# Changes to a minibinder against an ArsR/SmtB family transcription factor

The target is an ArsR/SmtB family transcription factor from Acidithiobacillus.

Target sequence: MAEEEAQIARFARVFEVLGNRTRLRILRALAREELCVCDVAQVLDLSIAGASHQLRALHDRGWLHMRNDGKMVYYRLSPDALRQVLQEGRIFLEEGIAS

Starting binder sequence: MSDEERLLSRFFDRLYERIIQFFGREAGVTPEDFDDEEEAREFLEAVEEALEGPDDDEASERFSEAFGRFLKSRAFRRVYFRRLDEILNP

Structure prediction before any mutation:
Amino acid sequence: MAEEEAQIARFARVFEVLGNRTRLRILRALAREELCVCDVAQVLDLSIAGASHQLRALHDRGWLHMRNDGKMVYYRLSPDALRQVLQEGRIFLEEGIAS
Amino acid sequence: MSDEERLLSRFFDRLYERIIQFFGREAGVTPEDFDDEEEAREFLEAVEEALEGPDDDEASERFSEAFGRFLKSRAFRRVYFRRLDEILNP
Repeated sequence: MAEEEAQIARFARVFEVLGNRTRLRILRALAREELCVCDVAQVLDLSIAGASHQLRALHDRGWLHMRNDGKMVYYRLSPDALRQVLQEGRIFLEEGIAS
Repeated sequence: MSDEERLLSRFFDRLYERIIQFFGREAGVTPEDFDDEEEAREFLEAVEEALEGPDDDEASERFSEAFGRFLKSRAFRRVYFRRLDEILNP
């Protein structure tokens, strides 16, 4: 009951991100290395403003960590978010992907 | 590349398409799952466009918006519990 509602909320949160191609591409890039806004914009062919907006939105939702080295702000994928993506996505991979 | 990085890369490469295919074809979402005909039409048309339409950023954003609204709806809850029940009680 309460656990079922928590599970639905976790699915909804994960799928909201996974059902957006731009956000998935950002997460894919950040799963490989830390990147600044300019790097994300260049890799995904987004405007600087567009990349900044997406990164802030993902960070505010708990998907990203920020690290400031005094010159640049870097983003990386949160370990907790990574774990959720792998756990929740496994159900689809086992059910919907035929190998 | 680490094993974890390879798993993530394959996962993300396939995931967006799998979500569209799952909710568009395999989950059996129908107008009856929705409380409102307009809500049903909005989601199902967005899914059909995503499955059959050109692969561009505008279509992807329209799907994302419709999908986000679907995920907050009672229709999603009905589909989610129906699918979970099918997995656990085949």

All structures and outcomes here come from computed predictions, with no affinity measured.

## Step 1: p.Asp13Thr, p.Phe81Leu

Binder Asp13, in helix 1, forms a salt bridge with target Arg28, while Phe81, in helix 4, rests against target Glu4 and Ile8. The pair of changes ranks worse than the starting design, which remains the current lead. The variant cannot be placed reliably, but threonine lacks the charge needed for the bridge, a plausible cost.

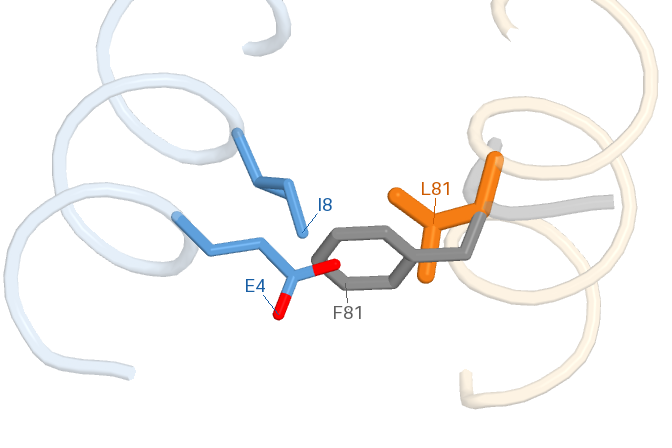
p.Phe81Leu beside target Glu4 and Ile8, with the old side chain gray, the new one orange and target residues blue. The close-ups each come from a single predicted structure, whose polar contacts are dashed; the text goes by what most predictions agree on, which may be fewer bonds.

## Step 2: p.Phe23Met, p.Arg77Gln

Binder Phe23 has no consistent target partner, and Arg77 in helix 4 pairs with target Glu5. Replacing both is predicted to weaken binding, so neither change is kept. The pose is uncertain, though neutral glutamine presumably forfeits the attraction to the acidic start of the target.

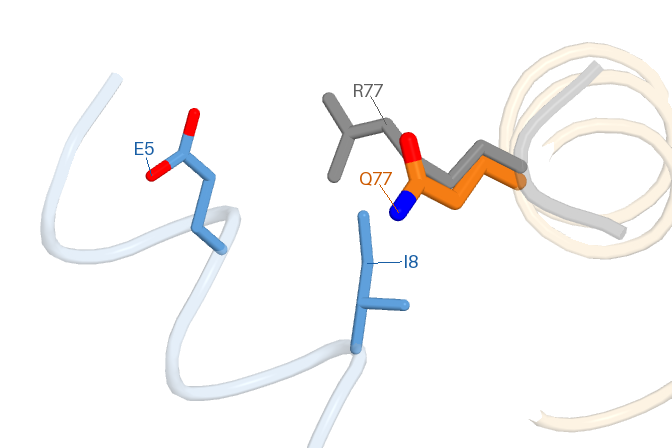
p.Arg77Gln near target Glu5 and Ile8.

## Step 3: p.Leu8Val, p.Arg18Val, p.Leu71Asn, p.Ile87His

Binder Leu8 contacts target Leu82 and Leu86, Arg18 meets target Gly96, and Ile87 grazes target Ile91. Binder Leu71, in helix 3, covers target Ala12, Phe15 and Glu16. The result is a large predicted loss, with no dependable pose. Shorter or more polar side chains may leave these mostly nonpolar surfaces poorly covered.

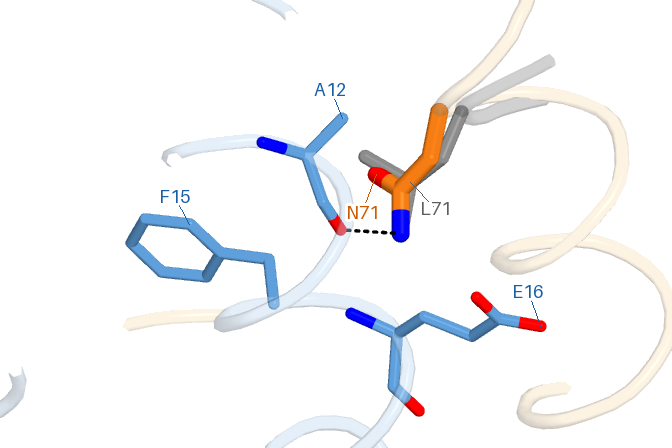
p.Leu71Asn with target Ala12, Phe15 and Glu16.

## Step 4: p.Arg14Asn, p.Leu15Phe, p.Ser60Asp, p.Phe63Ser

In binder helix 1, Arg14 brushes target Ser99 and Leu15 sits against target Leu18 and Leu24. In helix 3, Ser60 meets target Arg21 and Phe63 just reaches target Gly19. This variant ranks worse and is dropped. Its placement is unresolved; a rigid ring at 15 might fit poorly, or losing the ring at 63 might loosen the binder.

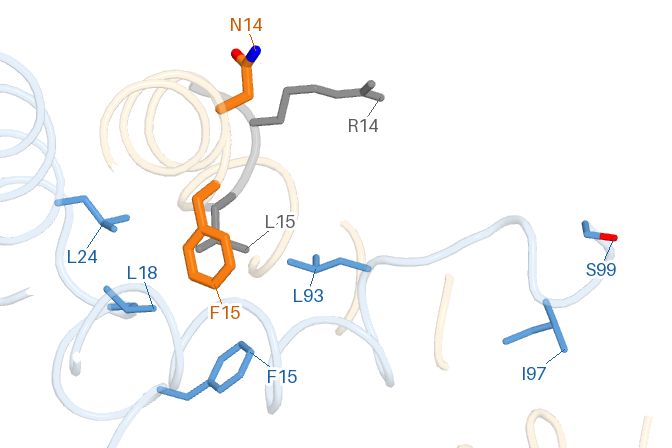
p.Leu15Phe and p.Arg14Asn among target residues including Leu18, Leu24, Leu93 and Ser99.

## Step 5: p.Phe12Leu, p.Arg14Ala, p.Leu15Arg, p.Tyr16Trp

Binder Phe12 lies against target Leu24, Leu27, Arg28 and Val85, and Tyr16 spans target Gly19, Asn20, Arg21 and Leu24. Binder Arg14 and Leu15 begin as in step 4. Predicted binding is essentially unchanged, and the current lead stays.

Leu12 gives up target Val85, Trp16 gives up target Leu24, Arg15 only skims that leucine, and Ala14 has no partner. Binder Ser64 loses its hydrogen bond to target Asn20. New contacts may compensate: binder Phe76 reaches target Phe15, and Arg83 hydrogen-bonds to the backbone of target Phe92.

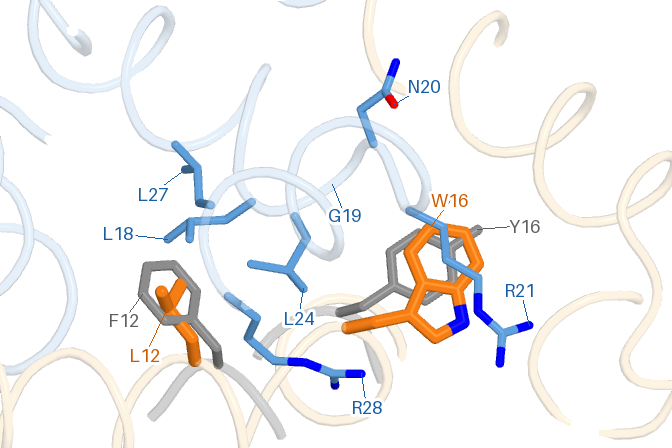
p.Phe12Leu and p.Tyr16Trp with target Leu18 to Arg21, Leu24, Leu27 and Arg28.

## Step 6: p.Leu15Glu, p.Phe67Tyr

Binder Leu15 touches target Leu18 and Leu24, while Phe67 in helix 3 covers target Phe15 and Gly19. A predicted loss follows, and no trustworthy pose emerges. The added hydroxyl may fit badly, or glutamate may suit the leucines less than the longer, flexible arginine tolerated in step 5.

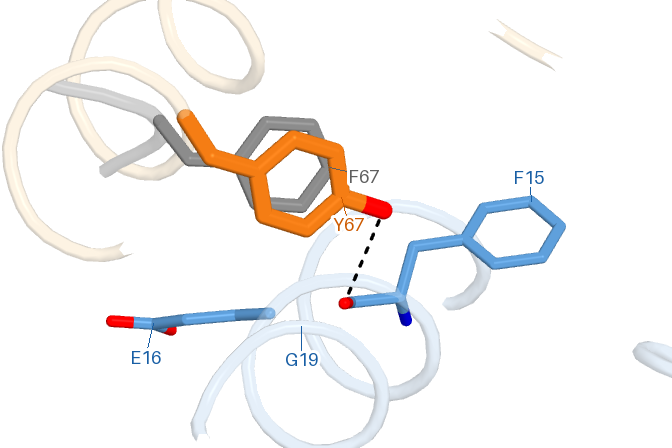
p.Phe67Tyr facing target Phe15, Glu16 and Gly19.

## Step 7: p.Glu4Leu, p.Phe11Val, p.Ile19Leu, p.Phe81Arg

Binder Glu4 grazes target Leu82, Phe11 contacts target Val85, Gly89 and Leu93, and Ile19 meets target Phe15 and Leu18. Binder Phe81 rests on target Glu4 and Ile8. Together the changes are predicted to strengthen binding, and all four enter the current lead.

Arg81 forms salt bridges with target Glu4 and Glu5 while retaining Ile8. Leu19 keeps its predecessor's partners, whereas Leu4 and Val11 make no steady contact. Binder Phe63 settles onto target Gly19 and Phe76 onto target Phe15, although Tyr16 leaves target Leu24. Charge pairing, which leucine at 81 could not offer in step 1, is a plausible contributor, but no change is tested alone.

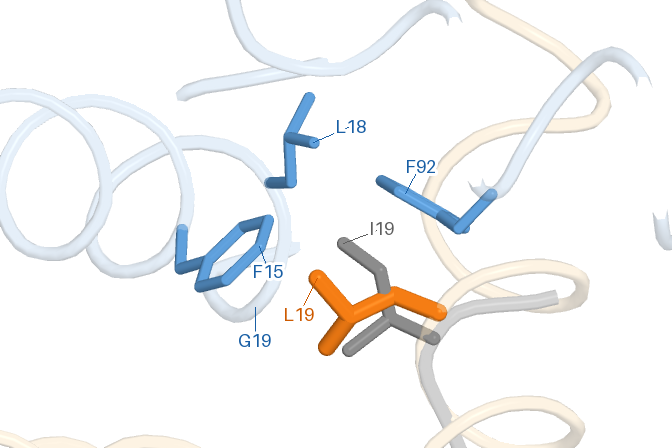
p.Ile19Leu with target Phe15, Leu18, Gly19 and Phe92.

## Step 8: p.Leu8Phe, p.Leu15Tyr, p.Phe23Tyr, p.Phe67Leu

In the current lead, binder Leu8 contacts target Leu82 and Leu86, and Leu15 contacts target Leu18, Leu24 and Leu93. Binder Phe23 and Phe67 both meet target Phe15, with Phe67 also covering Gly19. The variant ranks far worse and has no reliable placement. Larger side chains may crowd helix 1, while leucine at 67 removes a flat face suited to lying over glycine.

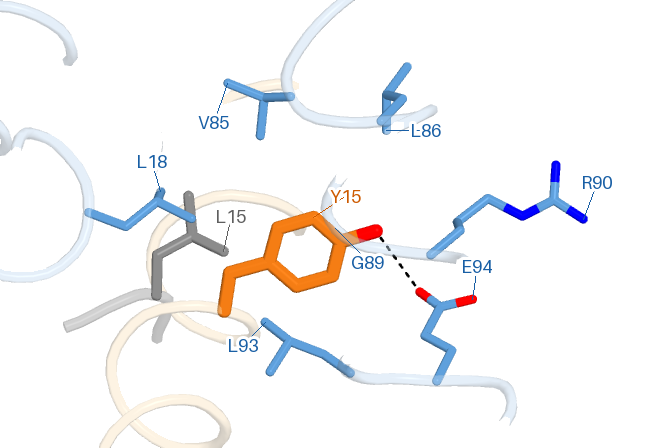
p.Leu15Tyr near target residues including Leu18, Val85, Gly89 and Leu93.

## Step 9: p.Tyr16Asp, p.Asp57His

Binder Tyr16 lies on target Gly19 and Arg21, and Asp57 in helix 3 lightly touches target Arg25. These changes are predicted to weaken binding greatly, leaving the pose in doubt. Despite the nearby arginine, aspartate at 16 may be a poor substitute for a ring, and position 57 also loses its negative charge.

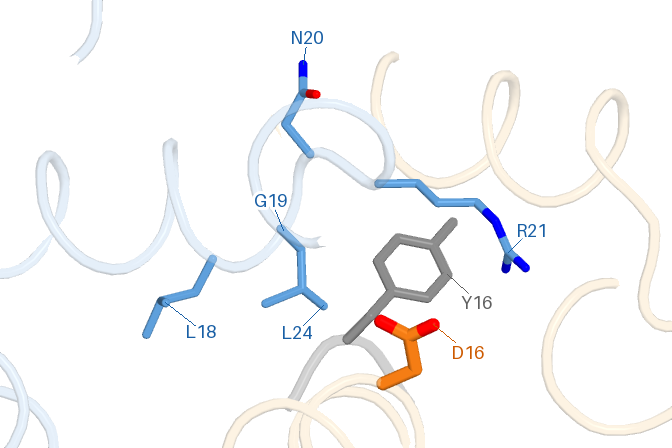
p.Tyr16Asp beside target Leu18 to Arg21 and Leu24.

## Step 10: p.Leu15Phe, p.Leu19Tyr, p.Leu71Tyr, p.Ile87Val

Binder Leu15 meets target Leu18, Leu24 and Leu93, and Leu19 meets target Phe15 and Leu18. Binder Leu71 contacts target Phe15 and Glu16, and Ile87 contacts target Ile91. The predicted loss is large. No firm pose is available, but three added rings could overfill the space around target Phe15 and Leu18.

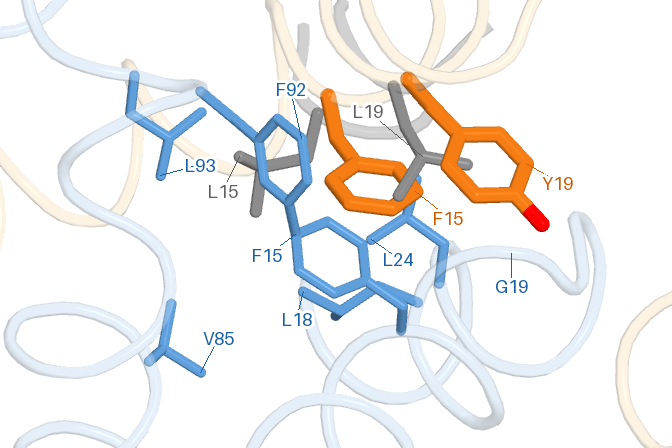
p.Leu15Phe and p.Leu19Tyr with target residues including Phe15, Leu18, Leu24 and Phe92.

## Step 11: p.Phe76Asn, p.Ile87Asn

Both positions lie in binder helix 4, where Phe76 covers target Ile8, Ala12 and Phe15, and Ile87 touches target Ile91. The double change ranks far worse, with an undetermined pose. Small, polar asparagine is probably a poor match for these hydrophobic partners, and it also tends to destabilize helices.

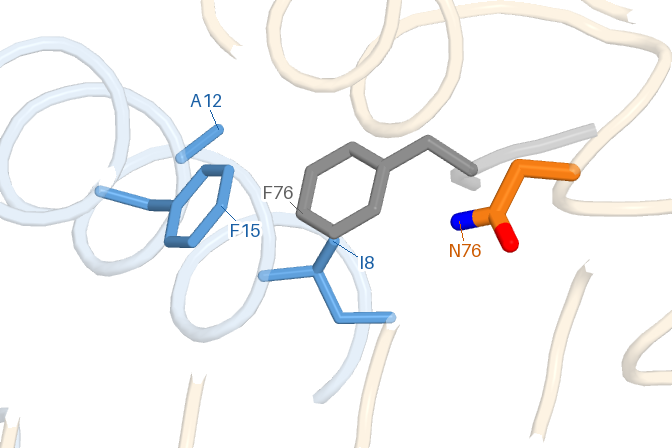
p.Phe76Asn opposite target Ile8, Ala12 and Phe15.

## Step 12: p.Leu19Arg, p.Glu26Ala

Binder Leu19 nestles against target Phe15 and Leu18, whereas Glu26 has no regular partner. A large predicted loss results, and the model cannot settle on a placement. Burying a charge against these nonpolar residues is the likelier cause, though the alanine's effect is not separated.

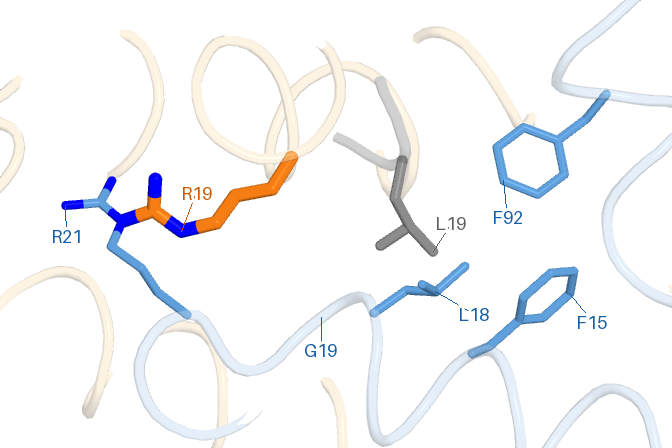
p.Leu19Arg, laid onto the earlier design's pose, near target Phe15, Leu18, Gly19, Arg21 and Phe92.

## Step 13: p.Leu15Ile, p.Asp55Gly, p.Leu71Glu, p.Phe76Tyr

Binder Asp55, in a loop, forms a salt bridge with target Arg21. Binder Leu15 contacts target Leu18, Leu24 and Leu93, while Leu71 and Phe76 flank target Phe15. Binding is predicted to weaken sharply, and the pose is unreliable. Glycine cannot keep the bridge, and glutamate at 71 could repel target Glu16, which the leucine touches.

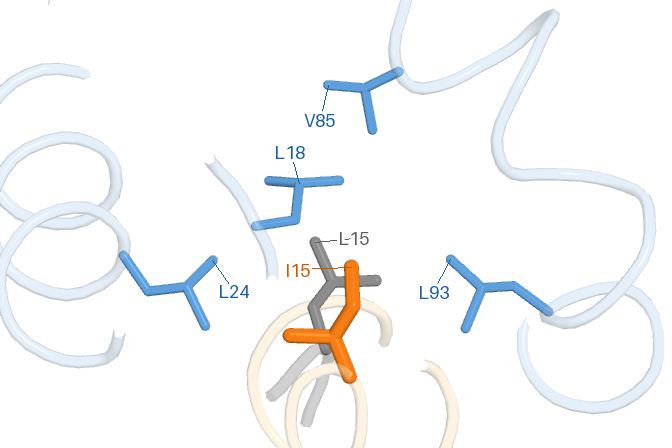
p.Leu15Ile with target Leu18, Leu24, Val85 and Leu93.

## Step 14: p.Phe63Asn, p.Ile87Thr

Binder Phe63 rests over target Gly19, and Ile87 against target Ile91. The variant ranks far worse and yields no credible pose. Both replacements are smaller and more polar, which may weaken hydrophobic contact with the target or within the binder.

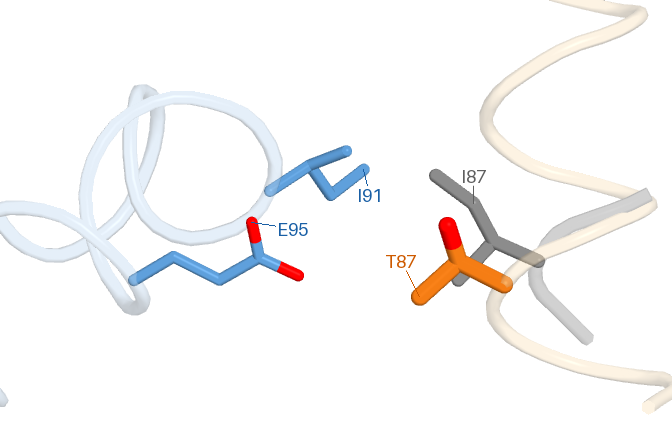
p.Ile87Thr near target Ile91 and Glu95.

## Step 15: p.Glu5Asp, p.Asp13Tyr, p.Leu19Asp, p.Glu61Asn

Binder Glu5 and Glu61 lack steady partners, Asp13 pairs with target Arg28, and Leu19 contacts target Phe15 and Leu18. The set brings a large predicted loss and an uncertain placement. As in step 12, a charge at 19 probably suits the hydrophobic site badly, and tyrosine at 13 cannot form the salt bridge.

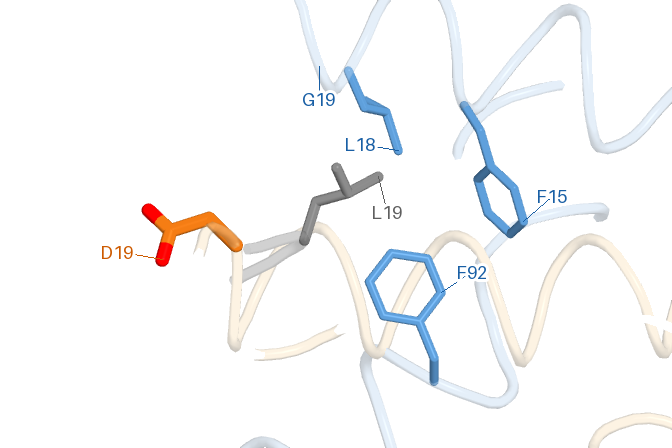
p.Leu19Asp, laid onto the earlier design's pose, with target Phe15, Leu18, Gly19 and Phe92.

## Step 16: p.Tyr16His, p.Pro90Asp

Binder Tyr16 lies on target Gly19 and Arg21, while the terminal Pro90 makes no lasting contact. The pair is predicted to strengthen binding greatly, and both changes join the current lead.

His16 keeps those partners and adds a hydrogen bond to the backbone of target Leu18; Asp90 stays free. Binder Leu15 and Leu19 gain target Phe92, Tyr80 hydrogen-bonds to target Gln7, and Leu8 leaves target Leu86. A compact ring able to bond with the backbone may seat helix 1 better, consistent with the results for tryptophan and aspartate at 16. A contribution from Asp90 cannot be excluded.

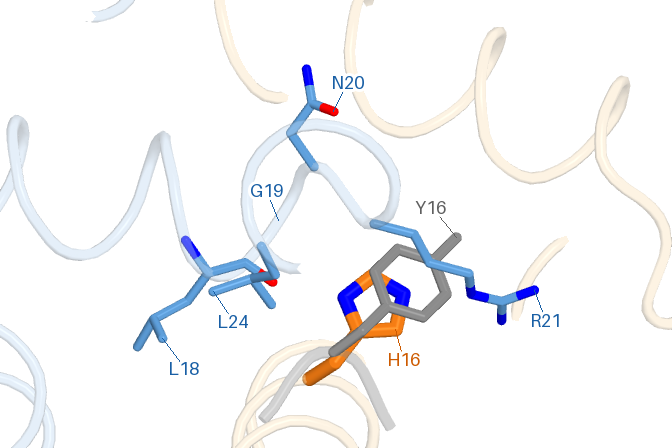
p.Tyr16His beside target Leu18 to Arg21 and Leu24.

## Step 17: p.Phe12Met, p.Asp55Ser, p.Leu71Ala, p.Asn89Ala

Binder Phe12 contacts target Leu24, Leu27 and Arg28, and Asp55 pairs with target Arg21. Binder Leu71 covers target Ala12, Phe15 and Glu16, and Asn89 hydrogen-bonds to target Gln7. This variant ranks far worse than the current lead.

The pose shifts. Met12 meets target Leu18 and Leu24, Ser55 and Ala89 lose their partners, and Ala71 only skims target Ala12 and Phe15. Binder His16 loses its backbone bond and target Gly19, and Leu15 loses target Leu93. New contacts with target Arg32, Val85 and Phe92 apparently cannot offset these lost anchors.

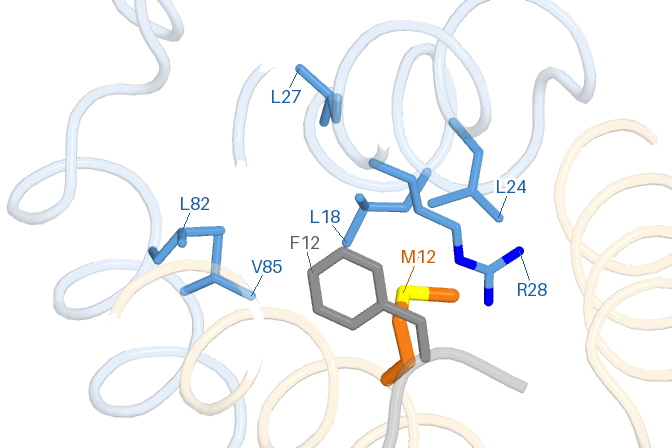
p.Phe12Met among target Leu18, Leu24, Leu27, Arg28, Leu82 and Val85.

## Step 18: p.Leu88Gln, p.Asn89Lys

At the end of binder helix 4, Leu88 contacts target Phe11 and Ile91, and Asn89 bonds to target Gln7. Changing both produces a large predicted loss. Neither new residue engages the target, and binder Leu15, Arg18 and Leu19 all lose target Phe92. This suggests that the end of helix 4 helps hold that part of the target against helix 1.

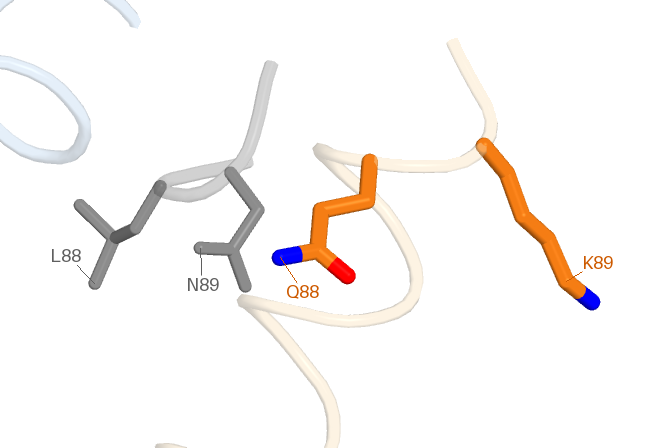
p.Leu88Gln and p.Asn89Lys, with the old binder laid onto the new pose and no target residue close enough to draw.

## Step 19: p.Glu65Arg, p.Ile87Leu

Binder Glu65 in helix 3 has no steady target contact, and Ile87 rests against target Ile91. The variant ranks better and becomes the current lead. Arg65 also has no partner and Leu87 merely brushes target Ile91, so the contacts do not explain the predicted gain.

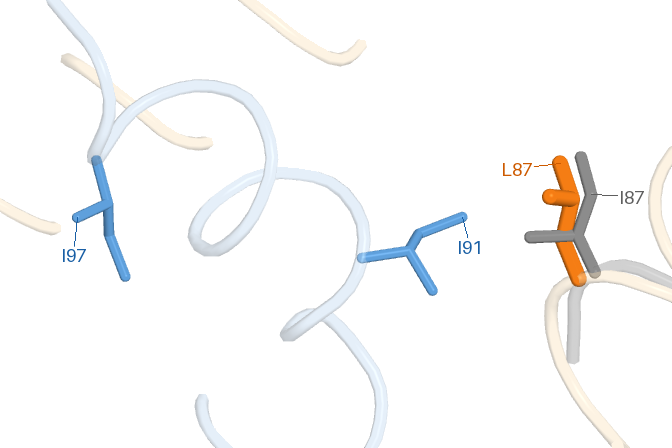
p.Ile87Leu near target Ile91 and Ile97.

## The resulting design

The best design ranks far better than the start and has a confidently predicted interface. It carries p.Glu4Leu, p.Phe11Val, p.Tyr16His, p.Ile19Leu, p.Glu65Arg, p.Phe81Arg, p.Ile87Leu and p.Pro90Asp.

Final binder sequence: MSDLERLLSRVFDRLHERLIQFFGREAGVTPEDFDDEEEAREFLEAVEEALEGPDDDEASERFSRAFGRFLKSRAFRRVYRRRLDELLND

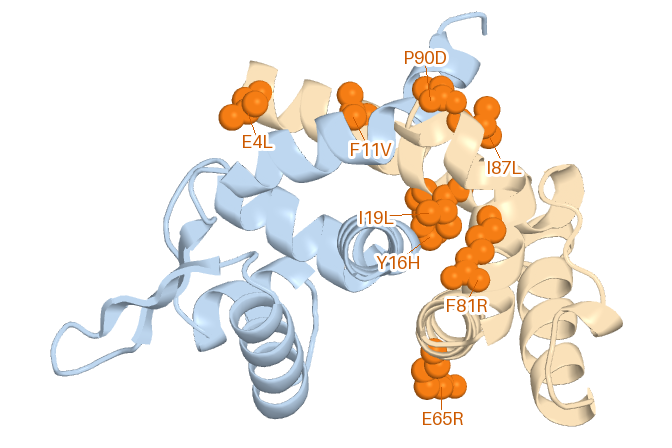
The whole final complex, with the target pale blue, the binder pale orange and side chains that differ from the start as orange spheres.

## What the predictions favor against this target

The predictions favor a hydrophobic center around target Phe15, Leu18, Gly19, Phe92 and Leu93, covered by binder leucines at 15, 19 and 71 and phenylalanines at 63, 67 and 76. Binder Phe12 extends it toward target Leu24 and Leu27, and Leu88 covers target Phe11 and Ile91. At binder position 16 they favor histidine, which bonds to the backbone of target Leu18, and at 87 leucine appears in the best design, for unclear reasons.

Around this center they favor complementary charges: binder Arg77 and Arg81 toward target Glu4 and Glu5, Asp55 toward target Arg21, and Arg18 toward target Glu95.

They disfavor charged residues at binder position 19, larger rings at 15, 19 and 71, and polar replacements at 63, 71, 76, 87 and 88. Positions 12 and 15 show some tolerance, accepting leucine and arginine, respectively, in one variant. Because every step combines changes, each preference for a single position remains an inference.